Interface mutations in a nanobody designed against an archaeal CYTH domain-containing protein

The target, an archaeal CYTH domain-containing protein or one domain of it: MPEHMEIERRFIVDGREAKPWRAVGEAVSIEQHYGVGEWLSVEGDTLTHGGEVVAALGEQQRRHLNEVSDWTTRLRRKNATYTLTYKSRLSKDTSLELEWTVASEMAEQLLENGPFPSVRKTRYVVTRPDGFIWEVDEFEGALAGLVLAEVELQSSDQLVTMPEWVGHEITGLGSWSNRALAETLARESA

The starting nanobody: QVQLVESGGGLVQSGDSLRLSCTASGRTESIFFMGWYRQAPGKRRELVADILMGGYIDYADSVKGRFTISRDNTKDTVYLQMNSLKPEDTAVYYCNAFASRDAQLYWGKGTQVTVSS

Predicted complex (target, then binder):
Amino acid sequence: MPEHMEIERRFIVDGREAKPWRAVGEAVSIEQHYGVGEWLSVEGDTLTHGGEVVAALGEQQRRHLNEVSDWTTRLRRKNATYTLTYKSRLSKDTSLELEWTVASEMAEQLLENGPFPSVRKTRYVVTRPDGFIWEVDEFEGALAGLVLAEVELQSSDQLVTMPEWVGHEITGLGSWSNRALAETLARESA
Amino acid sequence: QVQLVESGGGLVQSGDSLRLSCTASGRTESIFFMGWYRQAPGKRRELVADILMGGYIDYADSVKGRFTISRDNTKDTVYLQMNSLKPEDTAVYYCNAFASRDAQLYWGKGTQVTVSS
């Protein structure tokens, strides 16, 4: 009965050849900033920044925030929308994720505490003939040329037909997480 | 424009150790990560260990505590120290590297490791 569970598999994609995922979806620019949770507090039913409300907490979200202490925290900008995510890895393919939409003014105030480790990427959402949804991320900047794909699952044992452009599986490898990539870039630029 | 040259494979007995090395040459200043994968007959290629330029390291569960990945001071050479080898470690071991300025993932040709019982 766990609410807020995400199950996914992750892969490297060879991005130097034909890019068929681009033909089936519109590009969405994404910017993700890590470690923002250091500046947030739980106060009753709310998540706050400097005493100002960032998000309202449901009962299940509050329970998870009390029970888990090893969150990866992220602020994502997608067009004009900001999403705050608390993510905790439960297994190689399964994570607990809590998410809230954040007002742009509050998100910008939170980002002023930076700089935060960050990545930029273009995401394409691809629905395959077998009904599975793939997210293909083309990284930008210093990681340009790196392409990773994720497929969202309903259970860990589902059989998935692999697209021809999928390479080696990297599911559960922490060094390939967006957080690890962002932190590595921050160290290289320092 | 990066080439990967592997060495150190061979035939050993169960319980022995081997050390693999992989040296990158060419435009190596932009290598962001290097790693080792392996493929046994009839199985899919799987990660063994990797190391990012920023110091992150991952190991497959099956090799944790027995294998150690490391990188030399120039960051052009990565090593895989394989201790307490088992017959199930028998595979072709491949080195890879991502060079960010080339926007390209490179693979070595692989080196055979065979562990007899």
């Amino acid at each position: 009965m766990p609410e807020h569970m995400e199950i996914e598999r992750r892969f490297i994609v060879d991005g130097r050849e034909a890019k068929p995922w681009r033909a089936v979806g519109e590009a969405v620019s994404i910017e993700q900033h890590y470690g923002v949770g250091e500046w947030l507090s739980v106060e009753g039913d709310t998540l706050t920044h400097g005493g100002e409300v960032v998000a309202a907490l449901g009962e299940q979200q509050r329970r998870h925030l009390n029970e888990v202490s090893d969150w990866t925290t992220r602020l994502r900008r997608k067009n004009a929308t900001y999403t705050l995510t608390y993510k905790s890895r439960l297994s190689k393919d399964t994570s607990l994720e809590l998410e809230w939409t954040v007002a742009s003014e509050m998100a910008e105030q939170l980002l002023e505490n930076g700089p935060f480790p960050s990545v930029r990427k273009t995401r394409y959402v691809v629905t395959r003939p077998d009904g599975f949804i793939w997210e293909v991320d083309e990284f930008e900047g210093a990681l340009a040329g790196l392409v990773l794909a994720e497929v969202e699952l309903q259970s860990s044992d589902q059989l998935v037909t692999m697209p021809e452009w999928v390479g080696h599986e990297i599911t559960g490898l922490g060094s390939w997480s967006n957080r690890a990539l962002a932190e590595t870039l921050a160290r290289e630029s320092a | 424009q990066v080439q990967l040259v592997e060495s150190g494979g061979g035939l050993v007995q169960s319980g022995d150790s081997l050390r693999l090395s992989c040296t990158a040459s060419g435009r190596t200043e932009s290598i962001f990560f290097m790693g080792w994968y392996r493929q046994a007959p009839g199985k899919r290629r799987e990660l063994v260990a990797d190391i990012l330029m920023g110091g992150y390291i991952d190991y497959a569960d099956s090799v944790k505590g027995r294998f150690t990945i490391s990188r030399d001071n120039t960051k052009d050479t990565v090593y895989l120290q394989m201790n307490s080898l088992k017959p199930e470690d028998t595979a072709v071991y491949y080195c890879n590297a991502f060079a960010s300025r080339d926007a390209q993932l490179y693979w070595g040709k692989g080196t055979q490791v065979t562990v007899s019982s």

Numbering is sequential along each chain and follows no antibody scheme. The target site comprises helical residues between G174 and E188, the A142 to L146 loop, loop residues around H168 and L173, and strand residues including I12. All structures and effects on binding are computed estimates, not measurements. The starting design serves as the first lead.

The first variant carries F98Y in CDR3, where phenylalanine rests against target G145 and L146. Its predicted binding far outperforms that of the starting design, and it becomes the current lead. Y98 contacts target I12, L146 and W176, while binder Y37 gains a hydrogen bond to target H168. The longer aromatic side chain probably fills this largely hydrophobic patch better.

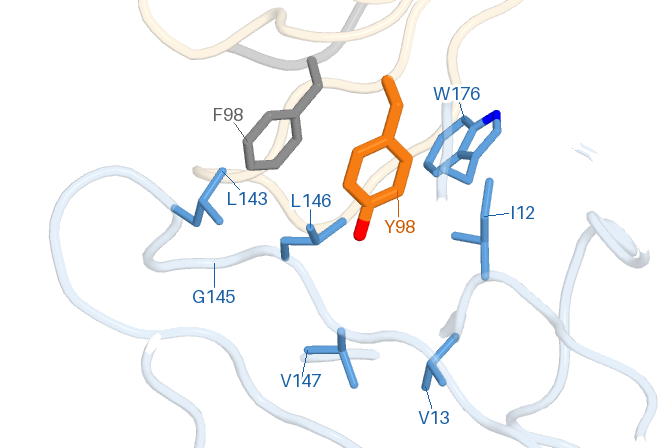
F98Y near target I12, L146 and W176, with the old side chain gray, the new one orange and target residues blue. Here and below, any dashes link polar atoms that lie close in one sampled model; some don't hold up in repeat predictions, and the text doesn't count them.

D102P replaces a CDR3 aspartate that grazes target R16. The predicted result is a large setback. Proline only brushes target A144, and binder Y37 and Y98 lose target H168 and I12, respectively. Its constrained backbone may reshape the loop and shift the wider interface.

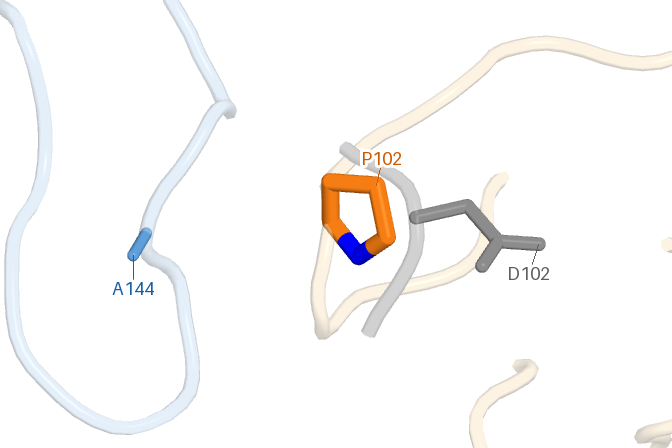
D102P beside target A144.

D50E lengthens a CDR2 side chain that hydrogen-bonds to target S175 and W176. It yields a binder expected to grip far less firmly than the current lead. No reliable binding geometry emerges. Since the charge is unchanged, the bonds may depend on aspartate's shorter reach.

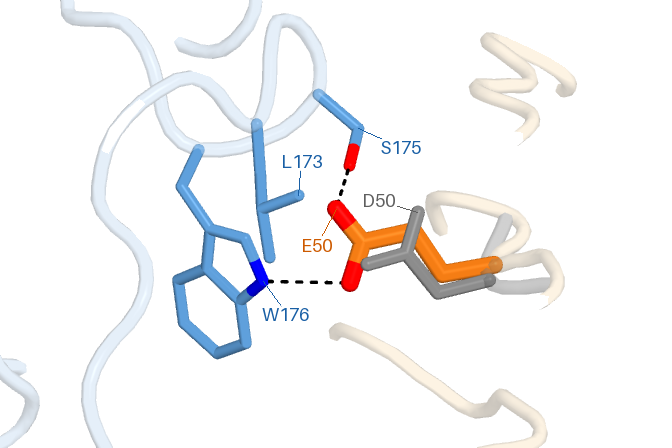
D50E with target L173, S175 and W176.

D58A removes a CDR2 carboxylate that hydrogen-bonds to target S175 and the G174 and S175 backbone, beside L173. With this mutation, the modelled binder appears to bind far less tightly. Its placement is uncertain, plausibly because a methyl group cannot accept hydrogen bonds at the start of the target helix.

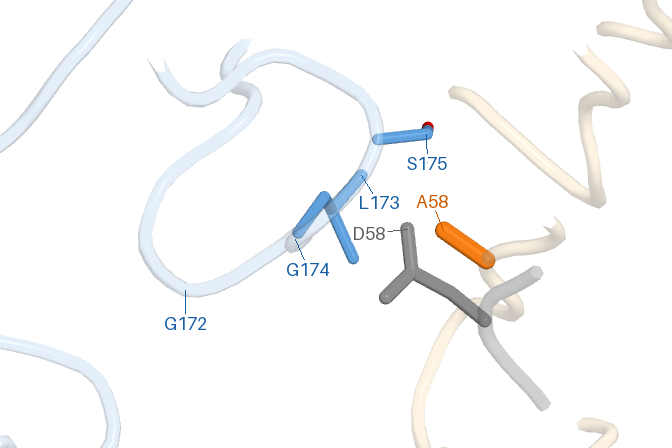
D58A with target L173, G174 and S175.

Y98V replaces the tyrosine lying against target I12, L146 and W176. This variant's predicted binding falls far below the current lead's. Valine retains only W176, and binder L105 also loses target I12. The small, branched side chain seems too short to span the patch.

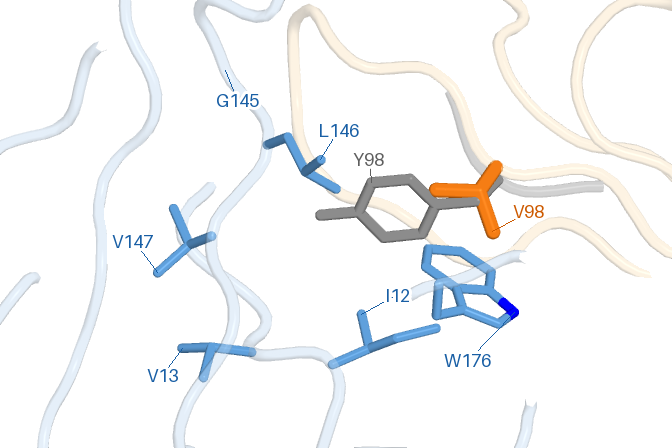
Y98V among target I12, L146 and W176.

F32I alters a CDR1 residue that leans on target L143. The computed outcome is a setback. Isoleucine merely skims target L143 and L181, and binder S100 loses its packing against target G145 and L146. The larger ring may help seat both binder loops.

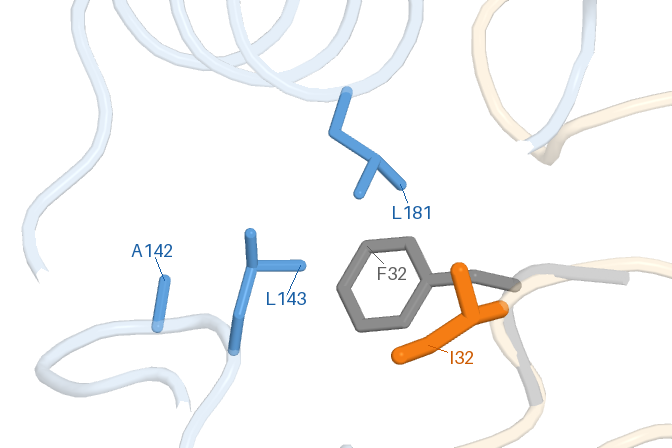
F32I near target L143 and L181.

G54I adds a side chain to a CDR2 glycine whose backbone hydrogen-bonds to target R187. The resulting binder is predicted to hold the target far less firmly. It cannot be placed with confidence; isoleucine may crowd the helix or disfavor a backbone conformation open to glycine.

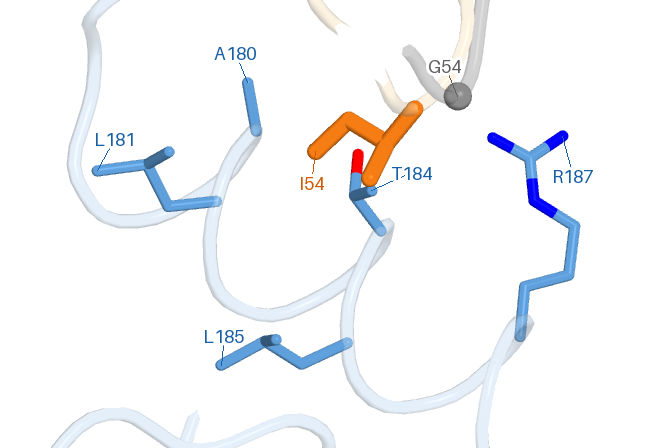
G54I overlaid on the earlier pose, near target T184 and R187.

S100W enlarges a CDR3 serine nestled against target G145 and L146. With tryptophan, the binder is expected to bind much less tightly. The new contacts are unresolved, but there is probably too little room for an indole ring against this loop.

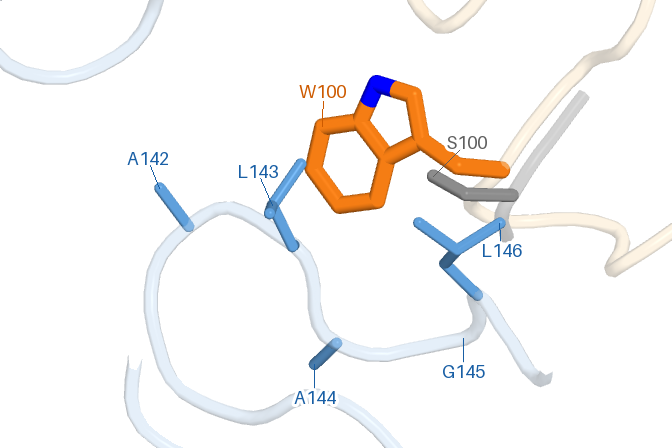
S100W beside target G145 and L146.

Y98L substitutes leucine for the tyrosine contacting target I12, L146 and W176. In predicted binding, the variant greatly underperforms the current lead. No dependable complex results. Together with Y98V, this suggests that hydrophobicity alone cannot replace tyrosine's reach and flat ring.

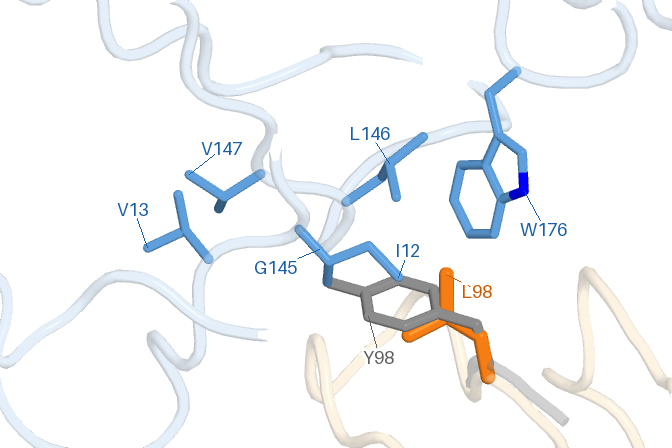
Y98L among target I12, L146 and W176.

D50Y and Y56V come together. D50 hydrogen-bonds to target S175 and W176, while Y56 lies along target S175, A180 and E183 and hydrogen-bonds to the last. The prediction for the pair is a major setback. The binding mode is undefined, and either crowding at position 50 or lost helix contact at 56 could be responsible.

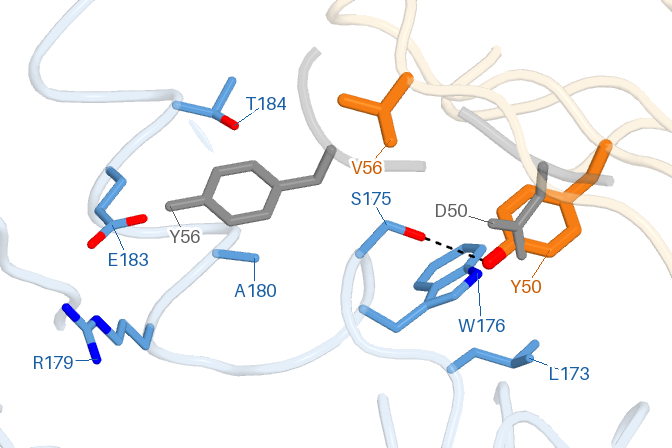
D50Y and Y56V with target S175, W176, A180 and E183.

Y56K puts lysine in place of the ring covering target S175, A180 and E183. It yields a far weaker predicted grip than the current lead's. Lysine keeps S175 and A180 and forms a salt bridge with E183, but approaches the positively charged target R187. Binder L52 also loses target A180 and L181. Repulsion and poorer packing likely outweigh the salt bridge.

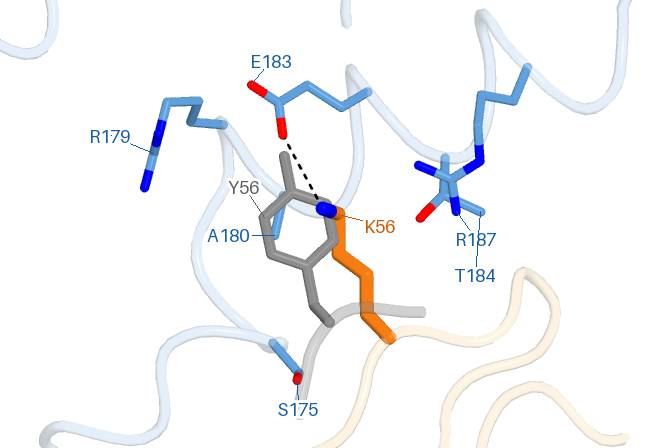
Y56K near target A180, E183 and R187.

F33Y and D50M change a CDR1 ring touching target L146, W176 and L181 and the aspartate bonded to target S175 and W176. With both, the modelled binder appears to bind far less tightly. Y33 meets target I12 and W176, and M50 rests on W176 without hydrogen bonding. Losing aspartate's bonds would fit the other position 50 results, although neither mutation is isolated.

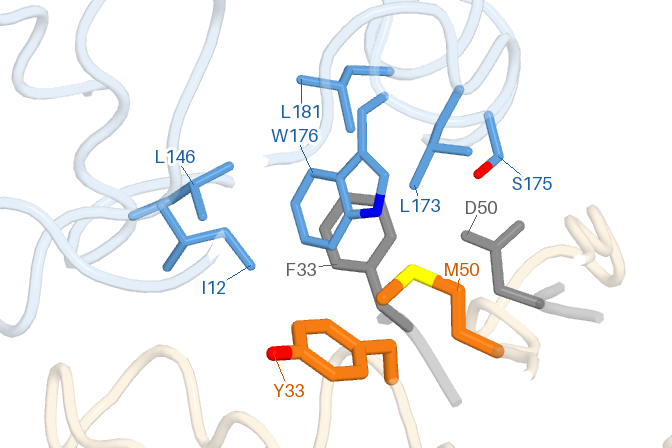
F33Y and D50M with target I12, S175, W176 and L181.

Y56L and A103G replace the tyrosine bonded to target E183 and a CDR3 alanine that grazes target V13, R16 and G145. The variant's computed binding lags far behind the current lead's. Leucine keeps target S175 and A180 but loses E183, while glycine lightly touches target R16 and G145. As with Y56K, the missing ring may matter, though this pair alone cannot establish that.

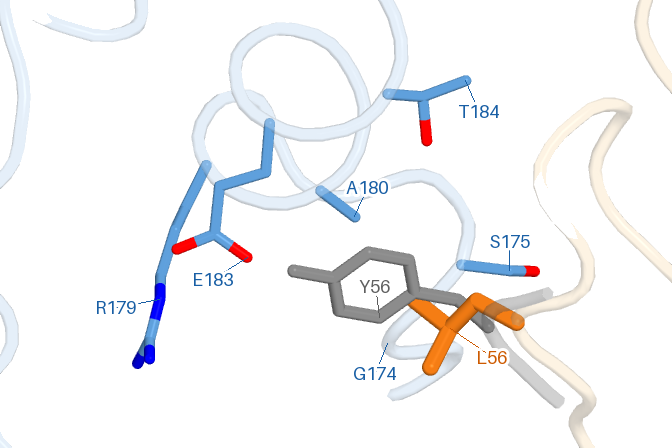
Y56L with target S175, A180 and E183.

A103G alone trims the alanine bordering target V13, R16 and G145. The predicted result is an improvement, and this variant, retaining F98Y, becomes the current lead. Glycine adds only faint contacts with target D14 and G15, which do not clearly explain the gain; backbone freedom may contribute. The comparison points to Y56L as the liability in the preceding pair.

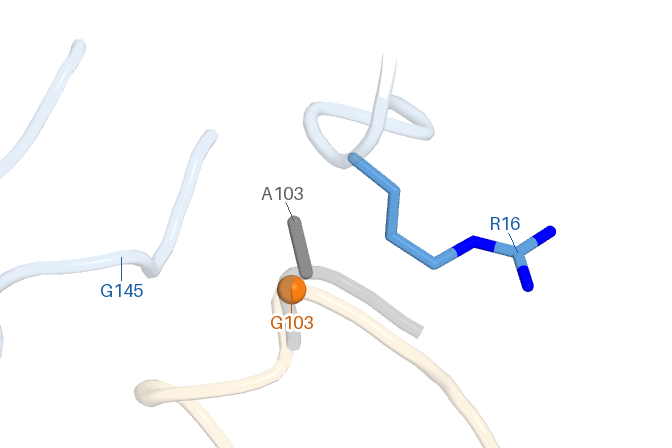
A103G near target R16 and G145.

F33W and M53R are introduced together. In the current lead, F33 contacts target W176 and L181, while M53 touches target E188 and makes a backbone hydrogen bond to target T184. The pair yields a binder predicted to grip more firmly, and both mutations are carried forward. W33 contacts target L146, S175, W176 and L181 and hydrogen-bonds to the side chain and backbone of S175. R53 forms a salt bridge with target E188. Either the broad indole with its NH donor or the charge pairing could account for the gain, as could both.

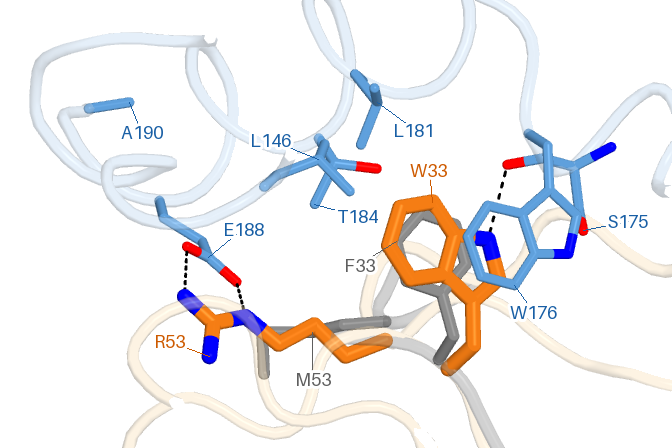
F33W and M53R with target S175, W176, L181 and E188.

W33S and Q104R replace that tryptophan, bonded to target S175, and a CDR3 glutamine with no persistent target contact. With these mutations, the binder is expected to bind less tightly than the current lead. Serine retains only target W176, and arginine lies against the like-charged target R16. Lost packing and repulsion are both plausible causes.

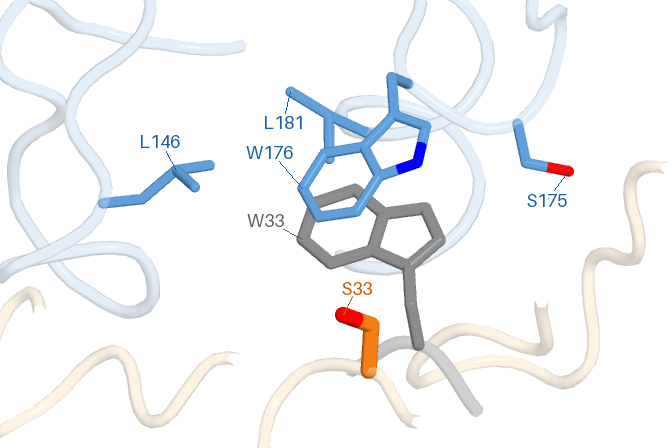
W33S with target L146, S175, W176 and L181.

The best design combines F33W, M53R, F98Y and A103G, and has a confidently modelled interface and far better predicted binding than the start: QVQLVESGGGLVQSGDSLRLSCTASGRTESIFWMGWYRQAPGKRRELVADILRGGYIDYADSVKGRFTISRDNTKDTVYLQMNSLKPEDTAVYYCNAYASRDGQLYWGKGTQVTVSS

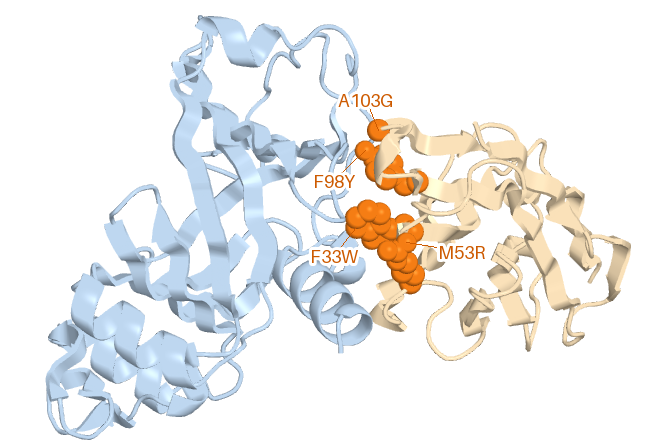
The final complex, with the target pale blue, the binder pale orange and side chains differing from the start as orange spheres.

The predictions favor a binder that covers the patch around target L146 and W176 with large aromatics, tyrosine at 98 and tryptophan at 33, flanked by phenylalanine at 32 against target L143. They favor aspartates at 50 and 58 to hydrogen-bond around target S175, tyrosine at 56 against target E183, and glycine at 54 beside target R187. Arginine at 53 complements target E188, although its contribution is not separated from that of binder W33. In CDR3, small residues are preferred at 100 and 103, namely serine and glycine. The changes to avoid are non-aromatic residues at 32, 56 or 98, a longer side chain at 50, loss of the carboxylate at 58, bulk at 54 or 100, proline at 102 and, more tentatively, positive charge beside target R16 or R187.